Scientist: The target is a HicA family addiction module toxin: MKVKQFIQKLRKVGVEIVEGRGKGGHVLAKYNGKQTTIPIHGDADMGNIFLKKICKQLGIKFEDI

The starting antibody Fv, with heavy (HC) and light (LC) chains each numbered sequentially, is: VH: QVQLVQSGAEVKKPGSSVKVSCKASGGTLSTPMVSWVRQAPGQGLEWMGWILENIGYANYAQKFQGRVIITADESSNTAYMELNSLKSEDTAVYYCAKEPFGSGEEEYPDLRDAFAIWGQGTMVTVSS VL: DIVLTQTPLSLPVSLGDQASISCRSSQSLLLSDGTNGLHWYLQKPGQSPKLLIYKASNRASGVPDRFSGSGSGTDFTLKISRVEAEDLGVYFCSQVASDFRTTFGAGTKLELK

Folding the sequences together gives this model.
Amino acid sequence: MKVKQFIQKLRKVGVEIVEGRGKGGHVLAKYNGKQTTIPIHGDADMGNIFLKKICKQLGIKFEDI
Amino acid sequence: QVQLVQSGAEVKKPGSSVKVSCKASGGTLSTPMVSWVRQAPGQGLEWMGWILENIGYANYAQKFQGRVIITADESSNTAYMELNSLKSEDTAVYYCAKEPFGSGEEEYPDLRDAFAIWGQGTMVTVSS
Amino acid sequence: DIVLTQTPLSLPVSLGDQASISCRSSQSLLLSDGTNGLHWYLQKPGQSPKLLIYKASNRASGVPDRFSGSGSGTDFTLKISRVEAEDLGVYFCSQVASDFRTTFGAGTKLELK
Repeated sequence: MKVKQFIQKLRKVGVEIVEGRGKGGHVLAKYNGKQTTIPIHGDADMGNIFLKKICKQLGIKFEDI
Repeated sequence: QVQLVQSGAEVKKPGSSVKVSCKASGGTLSTPMVSWVRQAPGQGLEWMGWILENIGYANYAQKFQGRVIITADESSNTAYMELNSLKSEDTAVYYCAKEPFGSGEEEYPDLRDAFAIWGQGTMVTVSS
Repeated sequence: DIVLTQTPLSLPVSLGDQASISCRSSQSLLLSDGTNGLHWYLQKPGQSPKLLIYKASNRASGVPDRFSGSGSGTDFTLKISRVEAEDLGVYFCSQVASDFRTTFGAGTKLELK
């Protein structure tokens, strides 16, 4: 799953996605007082281990995405 | 702007290990990715791997898989590269590098994936 | 992995010459947003590399307009309209893959005849 597709799924489960003015290929994801930064340049596809670690940082089950 | 300051030069024997540090200073921005690049004397640039400091997730070039460990301490804004089982061929300058990450007030719209910020380099010499 | 091939490996010039350096990629570097993920760096003797051109054609801050980048897909060119002494050094092209793995070209040494 490409990172951009994953971000869309995060939005659907209530994750706030914040883009900085710099747009340097990263976004800030916020959920229930937790946050993490996600690289999103163009065609980023970093595999499921990466996506699962993002979910863990946000307190979300990857299976629920 | 963020500056990257690396640990000092090292002289090592074959079979030993080296750990180079890279501290980000002059900014409070979360810059999620640090890459490590080396350059042997008179040679080109060779990418070794990256780390996402915020989640502690690293990815390595195949050539270094099993010998390199890249870590980070987000609380101190410091990344580390450890290279094990050193050989004379590992004699090189080791750089850390980052893409820029704007504060929301600055405009860096298209520097994605470019290494705009480099450490000063750390010479590691491996000799008998 | 993506391979970047730079030509020439050594480029002797006189000051004031126009210089042209090629970088060819084994795979297309065209991204889904229509930009090309190819960057150019200059490394002067004894210094860290410095970003010169990003996304094929955009000059980094403080880079003189005598530097220009062009190309798309697999073939890219860096041109210097009038070489100055401070332009001497080694030029590297680079690309970053979708998993942020990076590849560099072998470098082109720009040096005086």

Colleague: All structures here are modeled, so every effect on binding is a prediction rather than a measurement.

Scientist: The first trial changes HC tyrosine 57 to arginine and HC glycine 104 to glutamine. What do the original residues touch?

Colleague: HC Tyr57 rests against the target's helical Ile49, Phe50 and Lys53, while HC Gly104 grazes target Arg21. Predicted binding is reduced, and no reliable pose emerges. Arginine may suit that greasy, lysine-bearing patch poorly.

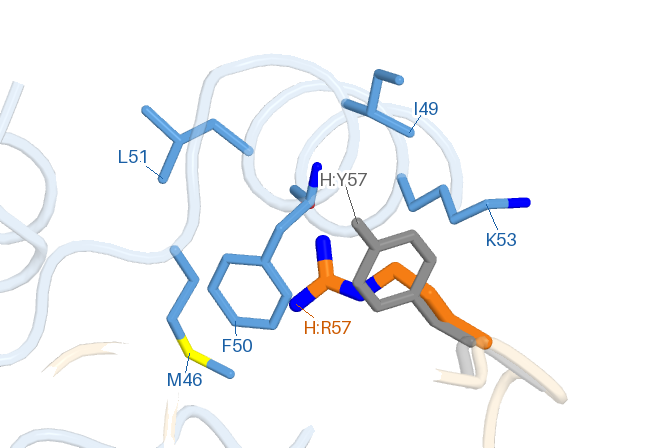
HC tyrosine 57 to arginine, overlaid on the earlier pose near Ile49, Phe50 and Lys53, with the old side chain gray, the new orange and target residues blue. Dashes in these pictures mark polar contacts in a single prediction; only those that persist from model to model count as bonds in the text.

Scientist: What about HC leucine 52 to histidine with HC glycine 102 to tryptophan?

Colleague: HC Leu52 meets target Pro39 and Phe50; HC Gly102 has no consistent partner. This ranks higher and becomes the running best. HC His52 keeps those contacts and hydrogen-bonds to the target's Thr37 backbone, while HC Trp102 covers target Gly20. Either addition could explain the gain.

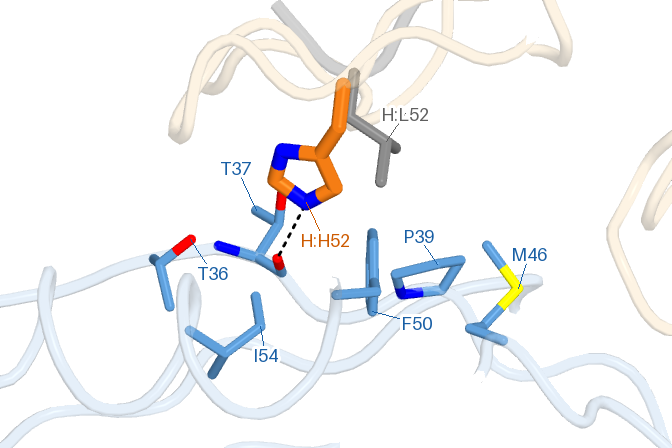
HC leucine 52 to histidine beside target Thr37, Pro39 and Phe50.

Scientist: And HC proline 32 to phenylalanine with HC tryptophan 102 to glycine?

Colleague: The proline sits against target His26 and Thr37, the tryptophan against Gly20. The predicted effect is strongly negative, with no dependable pose. Crowding at HC 32, losing the tryptophan, or both may be responsible.

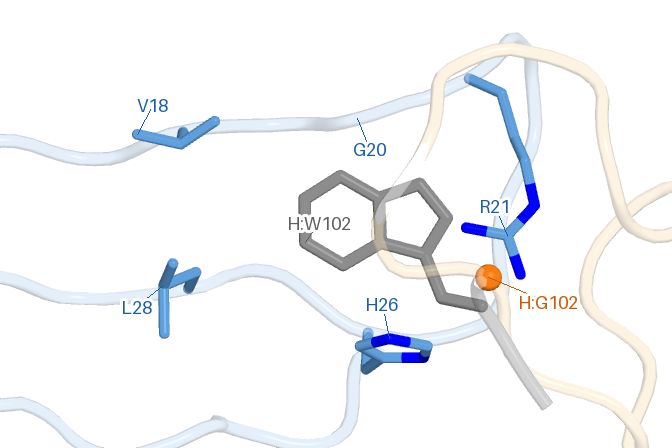
HC tryptophan 102 to glycine, overlaid on the earlier pose near target Val18, Gly20 and His26.

Scientist: Next, HC proline 32 to aspartate and HC methionine 33 to lysine?

Colleague: Beside that proline, HC Met33 leans on target Pro39. The variant ranks far lower and cannot be placed confidently. Burying two charges at these largely nonpolar contacts is probably costly.

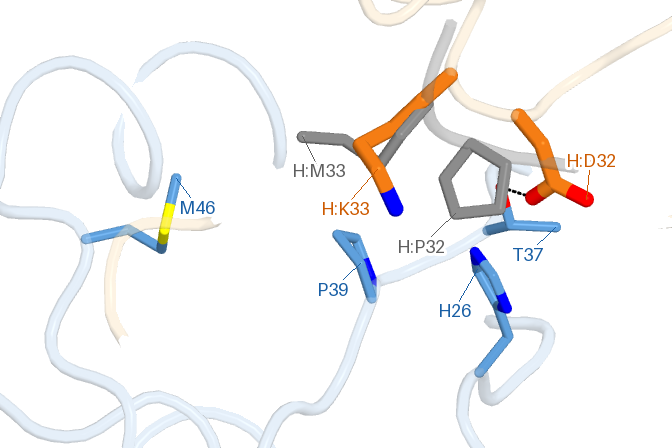
HC proline 32 to aspartate and methionine 33 to lysine near target His26, Thr37 and Pro39.

Scientist: How about HC tyrosine 57 to tryptophan with HC phenylalanine 101 to glutamate?

Colleague: The tyrosine covers the target helix; the phenylalanine has no stable contact. A weaker binder is expected. HC Trp57 keeps the same partners and HC Glu101 finds none, but HC Trp50 loses target Phe50 and HC His52 loses Pro39. The larger ring may displace its neighbors.

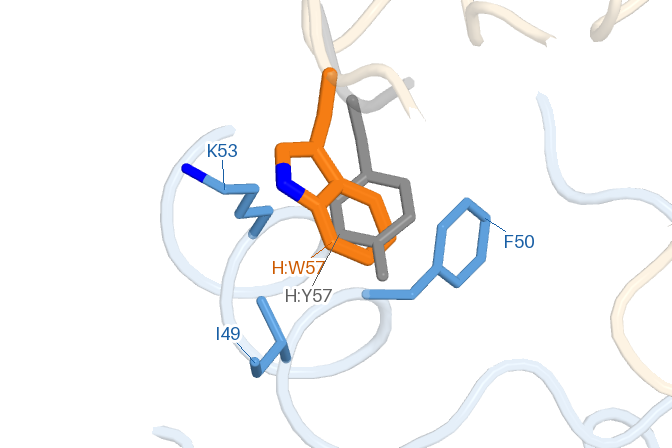
HC tyrosine 57 to tryptophan against target Ile49, Phe50 and Lys53.

Scientist: And HC leucine 29 to tryptophan with HC aspartate 113 to serine?

Colleague: HC Leu29 has no regular partner, whereas HC Asp113 hydrogen-bonds to target His41. Predicted binding is essentially unchanged, so the running best stands. HC Trp29 stays unengaged and HC Ser113 only brushes His41. The LC Val96 backbone now bonds to His41, perhaps compensating.

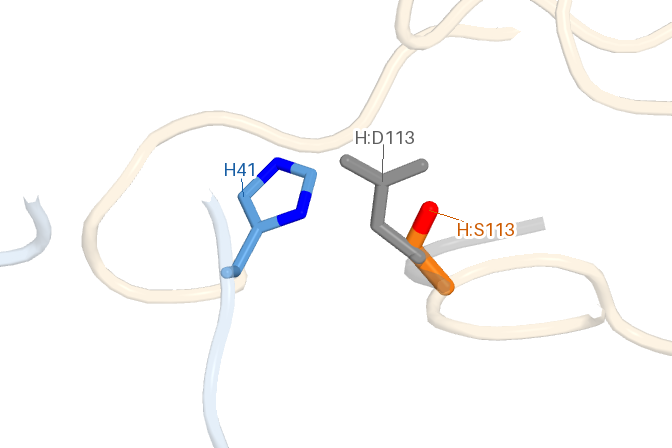
HC aspartate 113 to serine beside target His41.

Scientist: What does LC serine 32 to asparagine do alone?

Colleague: The serine hydrogen-bonds to target Asp43 through both backbone and side chain. The predicted effect is negative. Asparagine hardly reaches Asp43, and LC Ser98 loses its backbone bond to target Asp45. The short hydroxyl seems to fit this loop better.

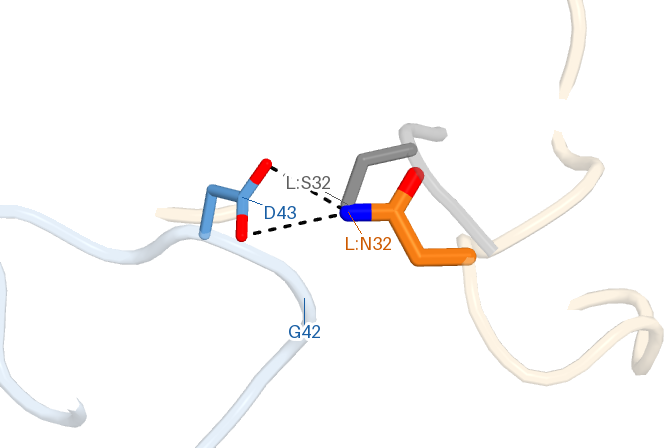
LC serine 32 to asparagine near target Gly42 and Asp43.

Scientist: Then HC proline 32 to lysine with LC leucine 31 to glutamate?

Colleague: The proline contacts target His26 and Thr37, the leucine His41. This ranks lower. HC Lys32 retains only Thr37, and LC Glu31 skims target Gly42 and Asp43, where like charges may repel.

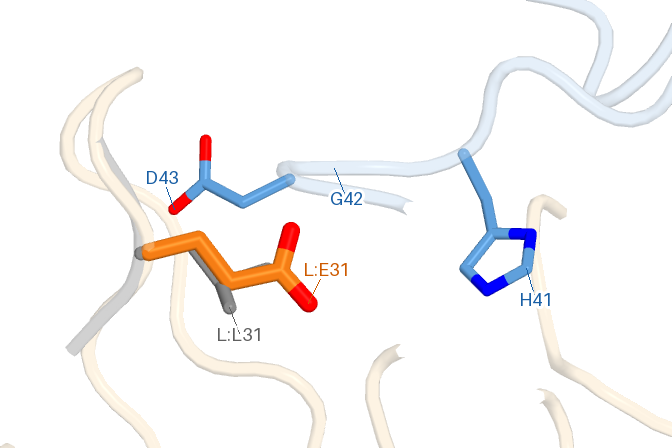
LC leucine 31 to glutamate near target His41, Gly42 and Asp43.

Scientist: What of HC leucine 29 to tyrosine and LC aspartate 99 to threonine?

Colleague: The leucine is unengaged, and the aspartate lightly touches target Asp45 and Met46. Predicted binding is reduced. HC Tyr29 finds no partner, LC Thr99 only grazes Asp45, and HC Asn54 loses its bond to target Thr36. The local contacts offer no clear cause.

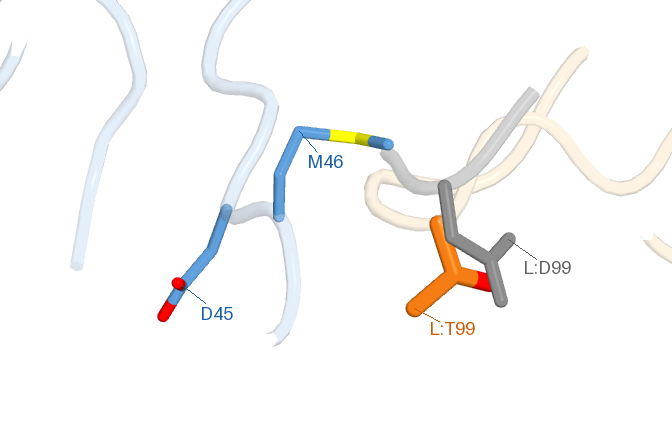
LC aspartate 99 to threonine near target Asp45 and Met46.

Scientist: And HC proline 32 to glutamine with HC aspartate 110 to arginine?

Colleague: The proline lies on target His26 and Thr37, the aspartate on Lys23. This is expected to be a weaker binder. HC Gln32 scarcely meets Thr37, HC Arg110 disengages, and HC Asn54 loses its Thr37 bonds. Reversing the charge beside a lysine plausibly contributes.

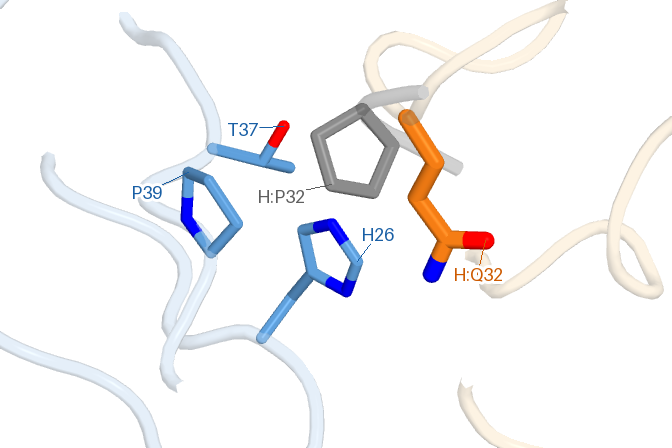
HC proline 32 to glutamine near target His26, Thr37 and Pro39.

Scientist: How do HC histidine 52 to leucine and HC asparagine 54 to threonine fare?

Colleague: Both originals hydrogen-bond to target Thr37, and the asparagine also to Thr36. The pair ranks lower. HC Leu52 still meets target Pro39 and Phe50, and HC Thr54 holds Thr36, but neither bonds to Thr37. That suggests polar pairing with this strand matters.

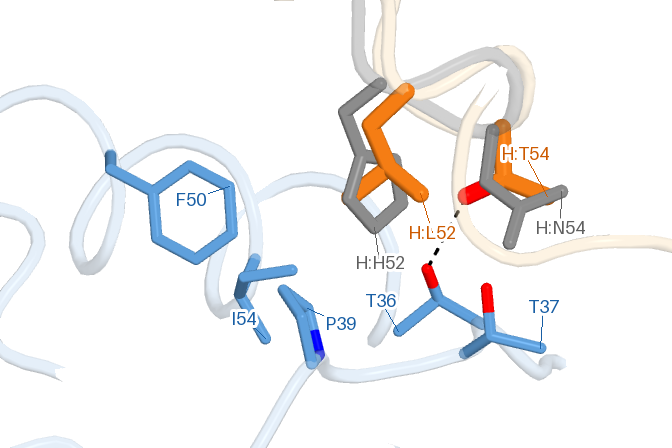
HC histidine 52 to leucine and asparagine 54 to threonine near target Thr36, Thr37 and Phe50.

Scientist: What about HC serine 30 to glycine with HC serine 103 to lysine?

Colleague: HC Ser30 brushes target Thr37; HC Ser103 has no lasting contact. The predicted effect is about neutral, and neither substitution is kept. The replacements engage just as little, probably explaining the tolerance, although HC Trp102 loses target Gly20.

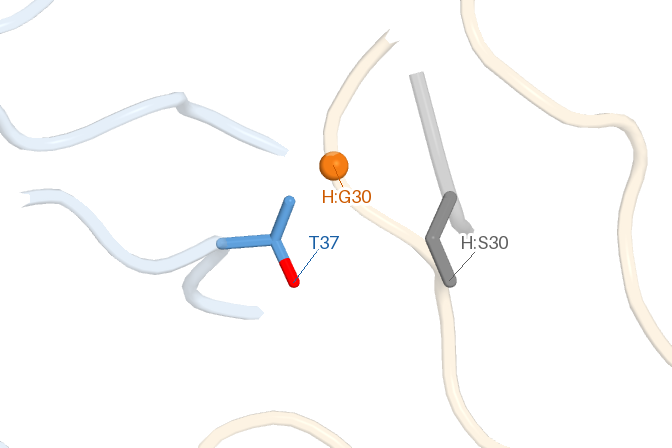
HC serine 30 to glycine beside target Thr37.

Scientist: And HC proline 32 to serine with HC aspartate 113 to glycine?

Colleague: The proline touches target His26 and Thr37, and the aspartate bonds to His41. Predicted binding is improved, making this the running best. HC Ser32 only skims Thr37 and HC Gly113 has no steady contact, but HC Arg112 takes over bonding to His41. Smaller residues may let the loops resettle, though neither substitution is isolated.

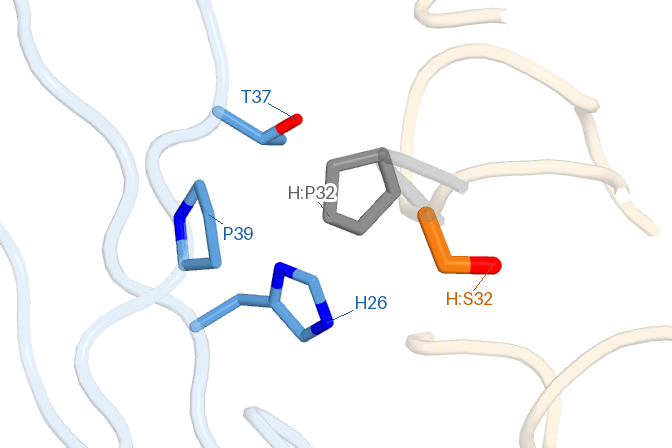
HC proline 32 to serine near target His26, Thr37 and Pro39.

Scientist: Then HC tyrosine 57 to phenylalanine with LC serine 98 to valine?

Colleague: The tyrosine lies along the target helix; the serine touches target Asp43 and pairs backbones with Asp45. A much weaker binder is expected. HC Phe57 keeps its partners, but LC Val98 shifts to target Ala44, losing that pairing, and HC Arg112 loses its salt bridge to Asp43. Branched valine may disturb the fit, though the missing tyrosine hydroxyl could also matter.

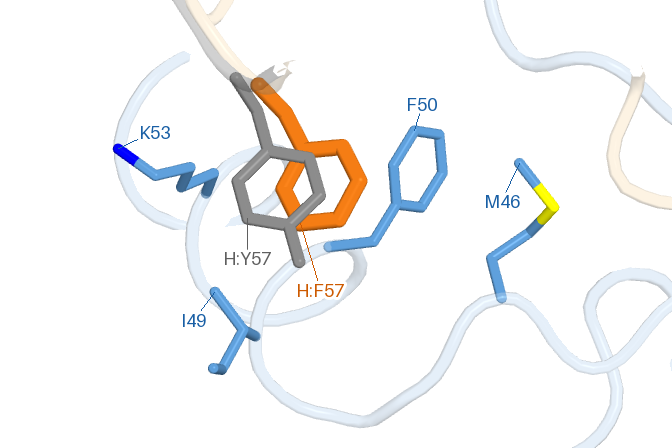
HC tyrosine 57 to phenylalanine against target Ile49, Phe50 and Lys53.

Scientist: What happens with HC phenylalanine 101 to glycine alone?

Colleague: The ring now just grazes target Gly22. The predicted effect is positive, and the substitution is kept. HC Gly101 brushes target His26, while HC Ser32 and HC Glu99 settle against it and HC Met33 meets target Pro39. Hydrogen bonds to His26 and His41 disappear, but removing an underused ring probably permits closer packing.

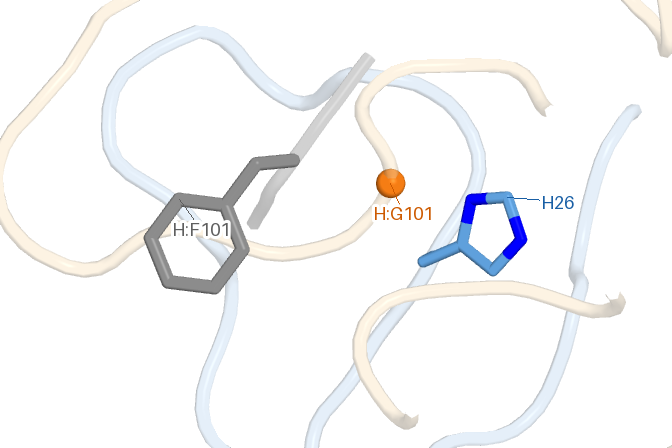
HC phenylalanine 101 to glycine near target His26, with the old binder overlaid on the new pose.

Scientist: Which design is best overall?

Colleague: This one, which ranks far above the start and carries HC Ser32, His52, Gly101, Trp102 and Gly113: VH: QVQLVQSGAEVKKPGSSVKVSCKASGGTLSTSMVSWVRQAPGQGLEWMGWIHENIGYANYAQKFQGRVIITADESSNTAYMELNSLKSEDTAVYYCAKEPGWSGEEEYPDLRGAFAIWGQGTMVTVSS VL: DIVLTQTPLSLPVSLGDQASISCRSSQSLLLSDGTNGLHWYLQKPGQSPKLLIYKASNRASGVPDRFSGSGSGTDFTLKISRVEAEDLGVYFCSQVASDFRTTFGAGTKLELK

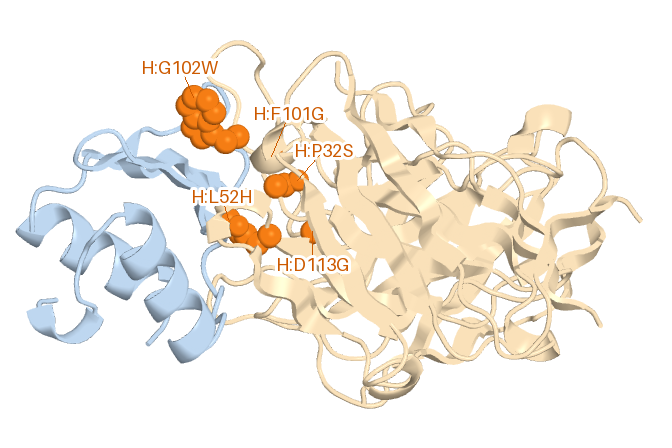
The final complex, with the target pale blue, the binder pale orange and changed side chains as orange spheres.

Scientist: So what does this target want from a binder?

Colleague: The predictions favor hydrophobic cover for target Met46 and the helix around Phe50, supplied by HC Trp50, Ile55 and Tyr57 and LC Phe100. The target's Thr36 and Thr37 suit hydrogen-bonding partners, HC His52 and Asn54. A broad ring, HC Trp102, spreads over target Val18 to Gly20 and His26 to Leu28 in the final model. Charges pair oppositely: HC Glu107 with target Arg21, and HC Arg112 with target Asp43.

They also favor small residues at HC 32, 101 and 113, and serines at LC 32 and 98 by the target's acidic loop. They disfavor bulk or charge at HC 32, replacing HC Tyr57, and like charges facing each other, although those lessons rest on paired substitutions.